# Editing a minibinder against an LprI-like protein from Sphingomonas

The target is the lysozyme inhibitor LprI-like N-terminal domain-containing protein from Sphingomonas.

Target sequence, possibly a single domain: MSIIIATLLLTAADPCSGSTTRDVEQCLAVNLARADAVLNRYYTAAVARLTRDQELTALAKLRTSEREWIAYRDTECDAVYENWKGGTIRGAVSLSCRTALTKARTMAIWQNWLTYADTTPPILPKPQGER

Starting binder: DDDEELKALVALAKQAAEKGDPKTAIKFLDFLLSNYFFDDFESPESERQKEQLRELKEKYKKQQ

Folding the sequences together gives this model.
């Protein structure tokens, strides 16, 4: 059992290197999961900053905005998905749509909540896409 | 590699063109140019990537 687990981990190291349709969709799904994790990290830091700074009205609005943004992302990318007829391309389009919106949201959270007006270093580094 | 995801997406466009559907390839390349998150603030590589997509799109337009 342990040998099988180690072998599977080695063979699944980079789905983005594969060229099959399945490999490409797996690559995109992994990268979306990574983009979601980064967004959660930045969102959690923004919540912590607003809590620490006693900006409770802004915090409440940020929490609502995030819930509404999640719904927006899902609806927008579902509409984009429905606008494509190319089978495998539909899946890639939907995953790419979600990833791009997620990365843009992380940047907006960073710019609005995790920076300072002066030269103080940001609370977290400027987000960059992982590939 | 920073561009492995984009290479995988470009492979889908190339596959559509290779199967005789350059119209789908062009549409997908346009989608990427409009929607893919390029980090324009961090590297001139993002502009090079966009130009490569435009060149590939023009190639497939000539095949129609």
């Amino acid at each position: 059992m342990s040998i099988i687990i180690a072998t599977l981990l080695l063979t699944a190291a980079d789905p983005c290197s594969g060229s099959t349709t399945r490999d490409v969709e797996q690559c995109l799904a992994v990268n979306l999961a990574r983009a979601d994790a980064v967004l959660n990290r930045y969102y959690t830091a923004a919540v912590a900053r607003l809590t620490r700074d006693q900006e409770l009205t802004a915090l409440a609005k940020l929490r609502t905005s995030e819930r509404e943004w999640i719904a927006y992302r899902d609806t927008e990318c579902d509409a984009v998905y429905e606008n494509w007829k190319g089978g495998t391309i539909r899946g890639a389009v939907s995953l790419s749509c979600r990833t791009a919106l997620t990365k843009a949201r992380t940047m907006a959270i960073w710019q609005n909540w995790l920076t300072y007006a002066d030269t103080t270093p940001p609370i977290l580094p400027k987000p960059q896409g992982e590939r | 590699d920073d561009d492995e995801e984009l290479k995988a997406l470009v492979a889908l466009a190339k596959q559509a063109a290779e199967k005789g559907d350059p119209k789908t390839a062009i549409k997908f390349l346009d989608f990427l140019l409009s929607n893919y998150f390029f980090d324009d603030f961090e590297s001139p590589e993002s502009e090079r990537q966009k130009e490569q997509l435009r060149e590939l799109k023009e190639k497939y337009k000539k095949q129609q």

All structures and binding changes here are computed predictions, not measurements.

## The helix faces and the loop after helix 2

The first candidate makes L12F and F28N. Of the two designs, the starting parent is by far the better predicted binder. Its Leu12, in helix 1, rests against target Val24 and Ile89, while its Phe28, in helix 2, meets target Trp84, Ile89 and Val93. The variant has no reliable placement. Extra bulk or a polar amide could each upset this greasy patch.

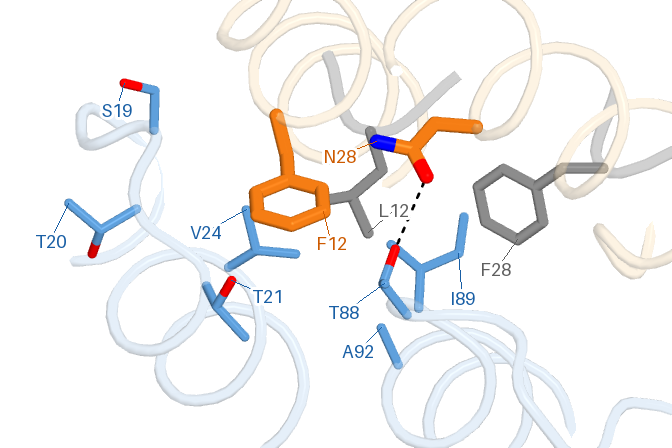
L12F and F28N near target Val24, Ile89 and Ala92, with old side chains gray, new ones orange and target residues blue. Dashes in these pictures mark polar contacts in a single prediction; some don't hold up in repeat predictions, and the text doesn't count them.

As for F31I with F41Y, predicted binding ends up far worse. The parent's Phe31, in helix 2, covers target Trp84, Val93, Ser96 and Cys97, and its loop residue Phe41 touches target Lys126. No convincing complex emerges. Isoleucine is hydrophobic but may be a poor substitute for a broad, flat ring, though the tyrosine could also be responsible.

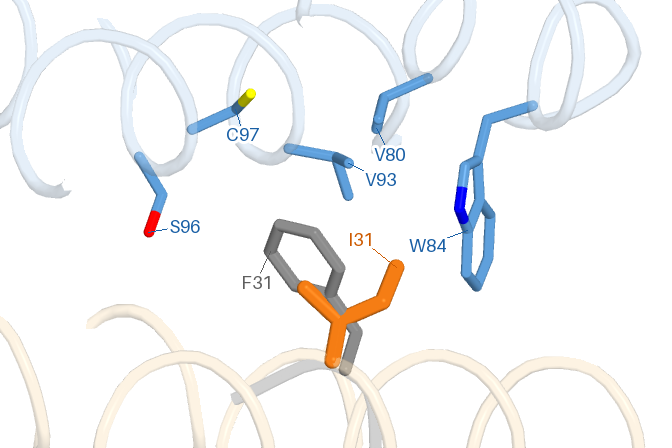
F31I beside target Trp84, Val93, Ser96 and Cys97.

If L12E and F37M are made, the binder is expected to bind worse. Its Glu12 keeps target Val24 but trades Ile89 for Ala92. In the loop, Phe37 lies on target Ala100, Lys103 and Ala104, whereas Met37 leaves Ala100 and reaches Glu130 and Arg131. Helix 1 also changes partners, with binder Glu5 giving up a hydrogen bond to target Asn31 for a salt bridge to Lys103. A charge on the hydrophobic face may be displacing that helix.

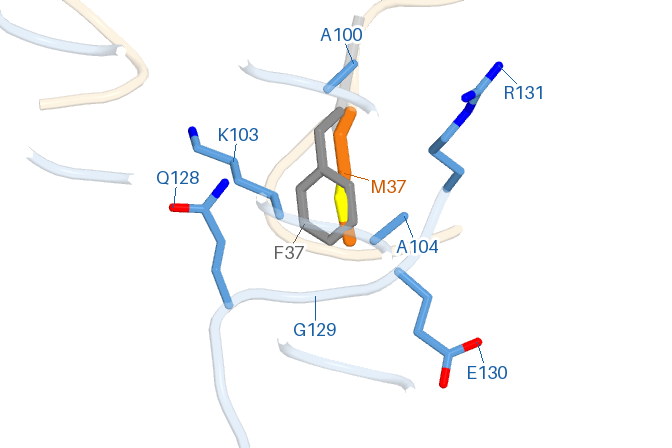
F37M with target Ala100, Lys103, Ala104, Glu130 and Arg131.

Versus the parent, the loop pair Y36R and F41Y is predicted to bind far worse, with no dependable bound arrangement. Binder Tyr36 only grazes target Ala100, and binder Phe41 meets just target Lys126, so the old contacts hardly explain a loss this large. F41Y also appears in the second candidate, but neither case isolates it.

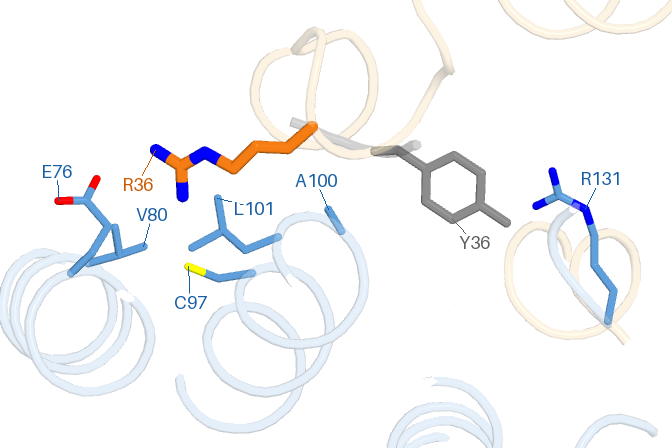
Y36R laid onto the parent's pose, near target Glu76, Ala100 and Leu101.

Between the parent and a candidate with N35I and F41Q, the better predicted binder is the parent. Position 35, at the end of helix 2, skims target Ala100 with either side chain. Binder Gln41 lets go of target Lys126, and binder Phe37 loses target Ala100 and Lys103, so a less well seated loop is a plausible cause.

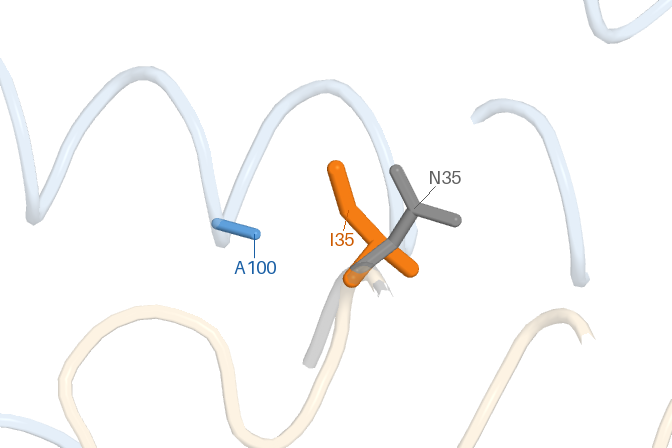
N35I next to target Ala100.

With L12A and F31E, modelled binding ends up far worse, and the binder cannot be placed with confidence. Alanine has less reach than leucine toward target Val24 and Ile89, while glutamate puts a charge where a ring lay on target Trp84 and Val93. Either could undermine the hydrophobic center.

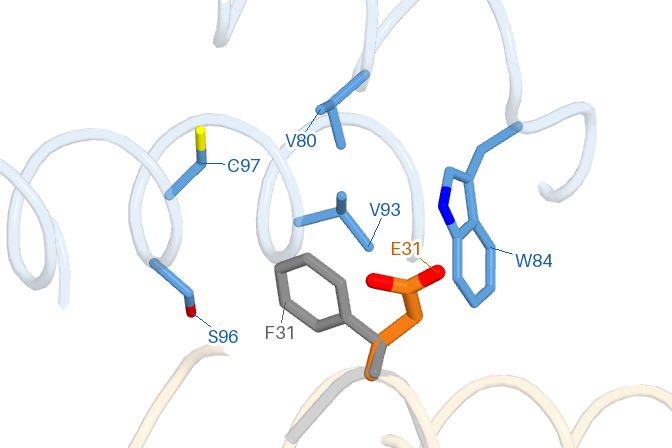
F31E laid onto the parent's pose, with target Trp84, Val93 and Cys97.

If A8V and F31S go in together, binding is predicted to be far worse, again without a trustworthy complex. The parent's Ala8, in helix 1, sits against target Val24, where valine might be crowded. Serine strips away the ring at binder position 31, a loss shared with the isoleucine and glutamate candidates.

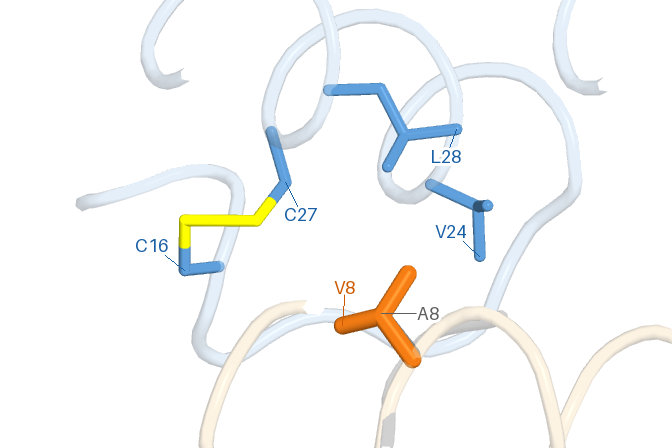
A8V among target Cys16, Val24, Cys27 and Leu28.

## The rim and the binder's N-terminus

Versus the parent, A11K with K27R is predicted to bind better. Ala11, in helix 1, has no steady partner, but Lys11 reaches the backbone of target Cys16, Ser17 and Gly18 and forms hydrogen bonds. Arg27, in helix 2, keeps the lysine's hydrogen bond to the backbone of target Asn83 and its contact with Trp84. A long amine-tipped side chain suits exposed carbonyls, although the two edits cannot be separated. Both are carried forward.

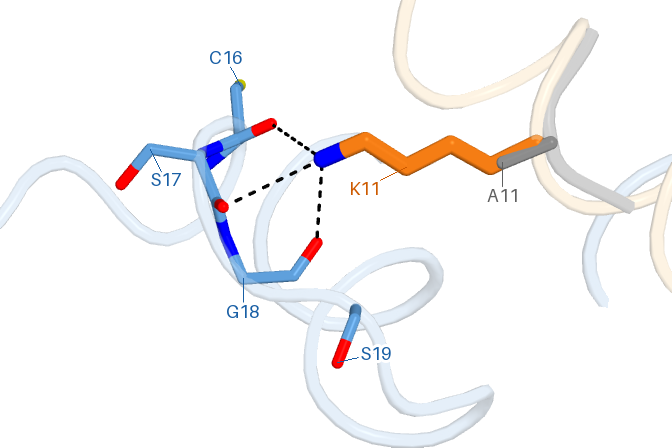
A11K alongside target Cys16, Ser17, Gly18 and Ser19.

Of the new parent and its F28A, D39E variant, the parent is the better predicted binder. Binder Ala28 only brushes target Trp84 and Ile89 and loses Val93. In the loop, Glu39 replaces aspartate's packing against target Gln128 with glancing contacts. Binder Lys11 also loses its bonds to target Cys16 and Ser17, so the cost may be spread across the interface.

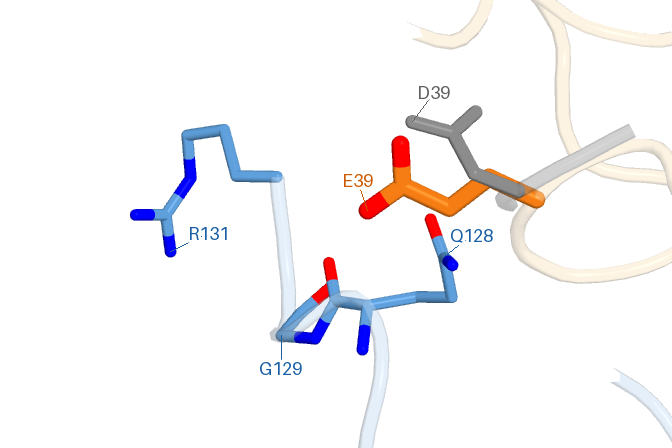
D39E near target Gln128, Gly129 and Arg131.

As for D1S with E5A, predicted binding improves, and this becomes the parent. Binder Asp1 hardly reaches target Asn31 and Arg34, whereas Ser1 lies against target Glu130 and Arg131. Ala5, in helix 1, keeps target Asn31 but drops Leu28. The binder's unedited Asp2 now hydrogen bonds to target Asn31 and pairs backbone to backbone with Glu130. Smaller, uncharged neighbors may let it settle against the target's tail.

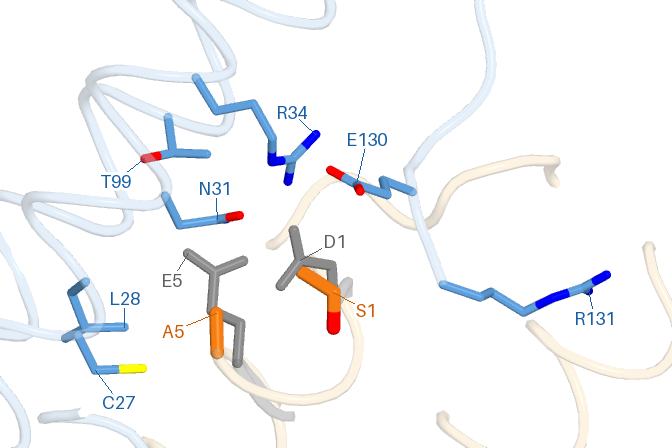
D1S and E5A with target Leu28, Asn31, Arg34, Glu130 and Arg131.

## Around target Trp84 and Ile89

If D3Y and F31W are made, the binder is expected to bind about equally well, so the parent stays. Binder Trp31 keeps all of the phenylalanine's partners and adds target Val80, suggesting room for a larger aromatic. In helix 1, Tyr3 gives up aspartate's contact with target Arg131 and merely grazes Glu130. The edits could both be neutral, or they could cancel.

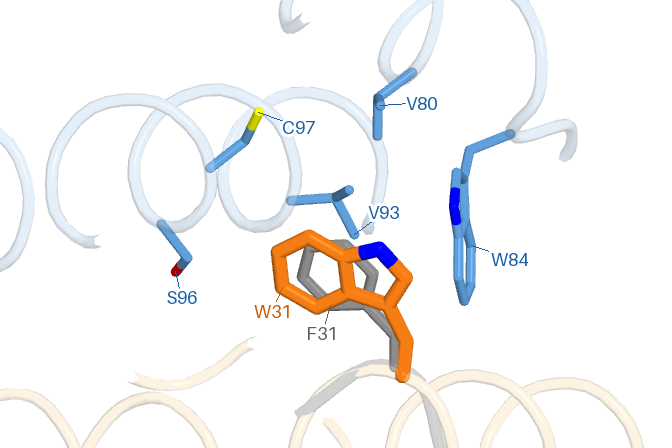
F31W against target Val80, Trp84, Val93, Ser96 and Cys97.

Versus the parent, R27L with F31K is predicted to bind far worse and finds no credible docking position. Leucine's side chain cannot replace arginine's hydrogen bond to the backbone of target Asn83, and lysine brings a charge to the patch around target Trp84 and Val93. This fits a need for an aromatic at binder position 31, though a second edit is again involved.

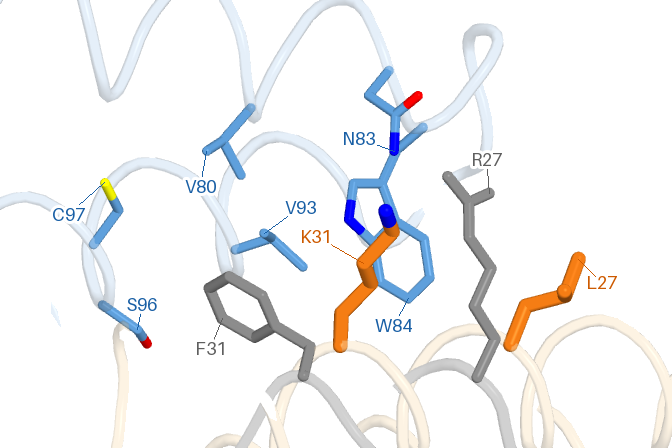
R27L and F31K near target Asn83, Trp84 and Val93.

Between the parent and a candidate with A16L, P22Y and F41A, the better predicted binder is the candidate, and all three edits are kept. In helix 1, Leu16 rests on target Ile89, which alanine scarcely reached, plausibly extending the hydrophobic patch. Binder positions 22, in helix 2, and 41, in the loop, have no steady target contact before or after, but could act indirectly. Binder Phe37 and Asp39 gain contacts with target Met107 and Gln128, respectively.

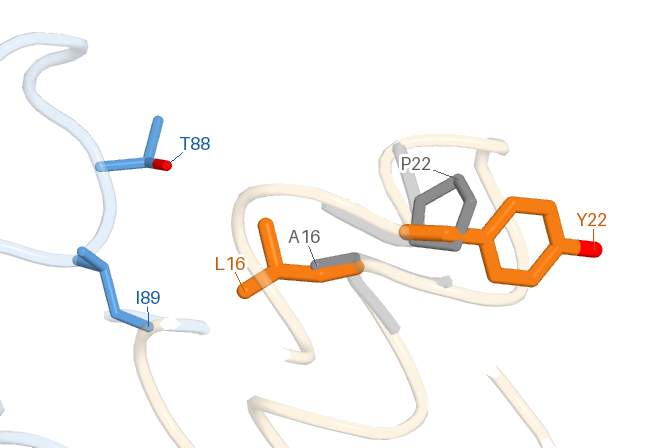
A16L and P22Y, shown with target Thr88 and Ile89.

## The target's C-terminal stretch and binder helix 1

With N35V and D39V, predicted binding ends up about the same, and neither edit is kept. Binder position 35 still just skims target Ala100. The parent's Asp39 has a salt bridge to target Lys103, a contact with Gln128 and a hydrogen bond to the Gly129 backbone, while valine only leans on Lys103. Those polar contacts may be worth little, or a new hydrogen bond from binder Ser43 to target Arg131 may compensate.

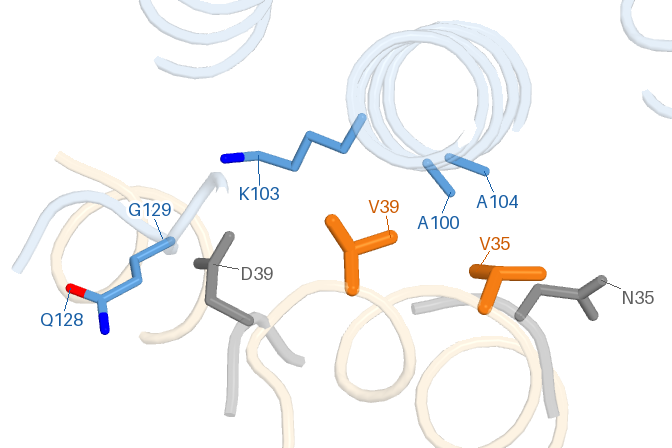
N35V and D39V with target Ala100, Lys103, Gln128 and Gly129.

If L9F accompanies D39V instead, the binder is expected to bind worse than the parent. In helix 1, Phe9 keeps leucine's contacts with target Leu28 and Ser96 and adds Ala92. Binder Val39 touches target Ala100 and Lys103, but binder Phe37 loses target Ala100, Ala104 and Met107. Since D39V is tolerated in the previous candidate, suspicion falls on the extra bulk at position 9.

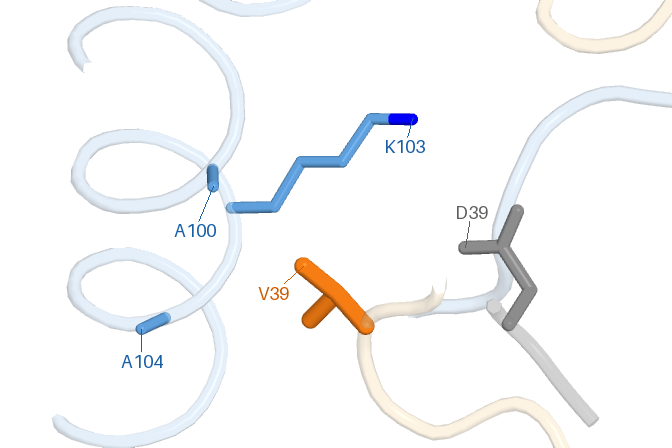
D39V near target Ala100, Lys103 and Ala104, with the parent laid onto the new pose.

Versus the parent, D3I with A13I, both in helix 1, is predicted to bind worse. Binder Ile3 still touches target Arg131, but without aspartate's complementary charge, and binder position 13 has no steady partner either way. Binder Asp2 loses target Gly129 and its backbone pairing with Glu130, which suggests a looser hold on the tail.

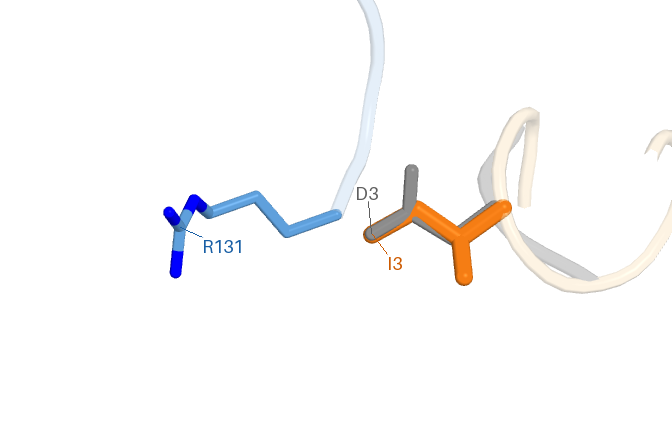
D3I beside target Arg131.

Of the parent and a variant with L9F, Y36V and S46V, the parent is much the better predicted binder. Binder Phe9 again adds target Ala92, while positions 36, in the loop, and 46, in helix 3, stay at the margin of the interface. Binder Phe37 loses target Ala100 and Ala104, and binder Ser1 loses target Glu130. Position 9 is again suspect, but these contacts do not explain the size of the drop.

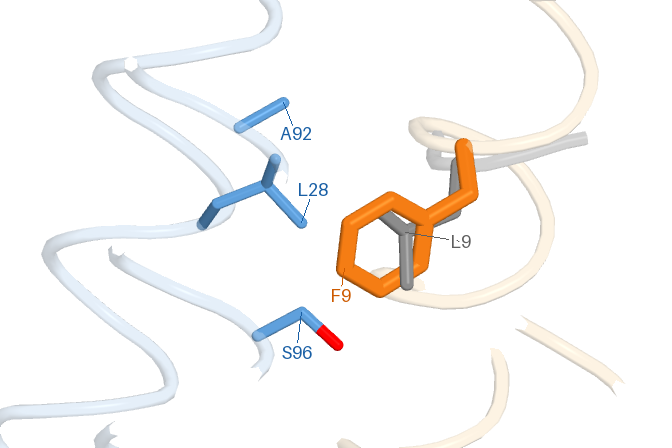
L9F among target Leu28, Ala92 and Ser96.

As for F28A with D39V, predicted binding ends up about as before, and the parent stays. Binder Ala28 keeps target Trp84 but loses Ile89 and Val93, while binder Leu9 picks up target Ile89. Binder Val39 gives up the salt bridge, meets target Gly129 and Arg131, and hydrogen bonds to the latter through its own backbone. Such repacking may be why F28A is tolerated here, unlike in its pairing with D39E on an earlier parent.

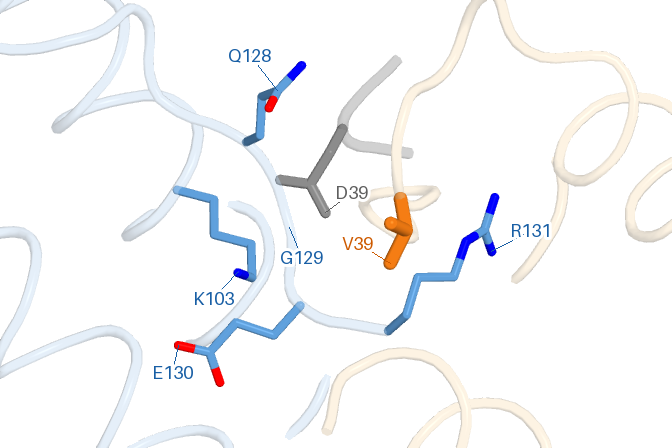
D39V with target Lys103, Gly129 and Arg131.

## The whole interface

The best design carries D1S, E5A, A11K, A16L, P22Y, K27R and F41A, and is predicted to bind far better than the start, with a confidently modelled interface.

Final sequence: SDDEALKALVKLAKQLAEKGDYKTAIRFLDFLLSNYFFDDAESPESERQKEQLRELKEKYKKQQ

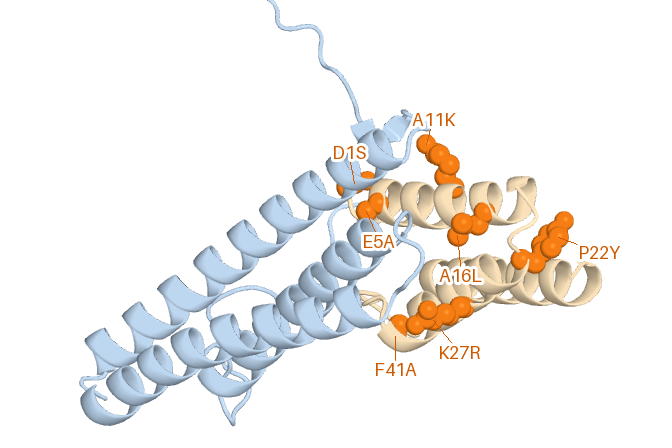
The final complex, with the target pale blue, the binder pale orange and side chains that differ from the start as orange spheres.

Because every candidate combines edits, the preferences at single positions are inferences. Most clearly, the predictions favor an aromatic, phenylalanine or tryptophan, at binder position 31 against target Trp84, Val93 and Cys97. Around it they favor leucines at binder positions 9, 12 and 16, covering target Leu28, Val24 and Ile89. Binder Phe28 joins this patch but is not always required, and binder Phe37 adds hydrophobic contact around target Ala100 and Ala104.

At the rim, the predictions favor long hydrogen bond donors, binder Lys11 and Arg27, that reach the target backbone at Gly18 and Asn83. They also favor small, neutral residues at binder positions 1 and 5, with Asp2 and Asp3 kept against the target's tail. Binder position 39 can accept valine in some combinations, despite losing a salt bridge.

The changes to avoid are a nonaromatic residue at binder position 31, a charge in the hydrophobic center, and phenylalanine at position 9. Replacing binder Leu12 or Tyr36 also deserves caution, since every candidate that does so is predicted to bind worse, even though Tyr36 hardly meets the target.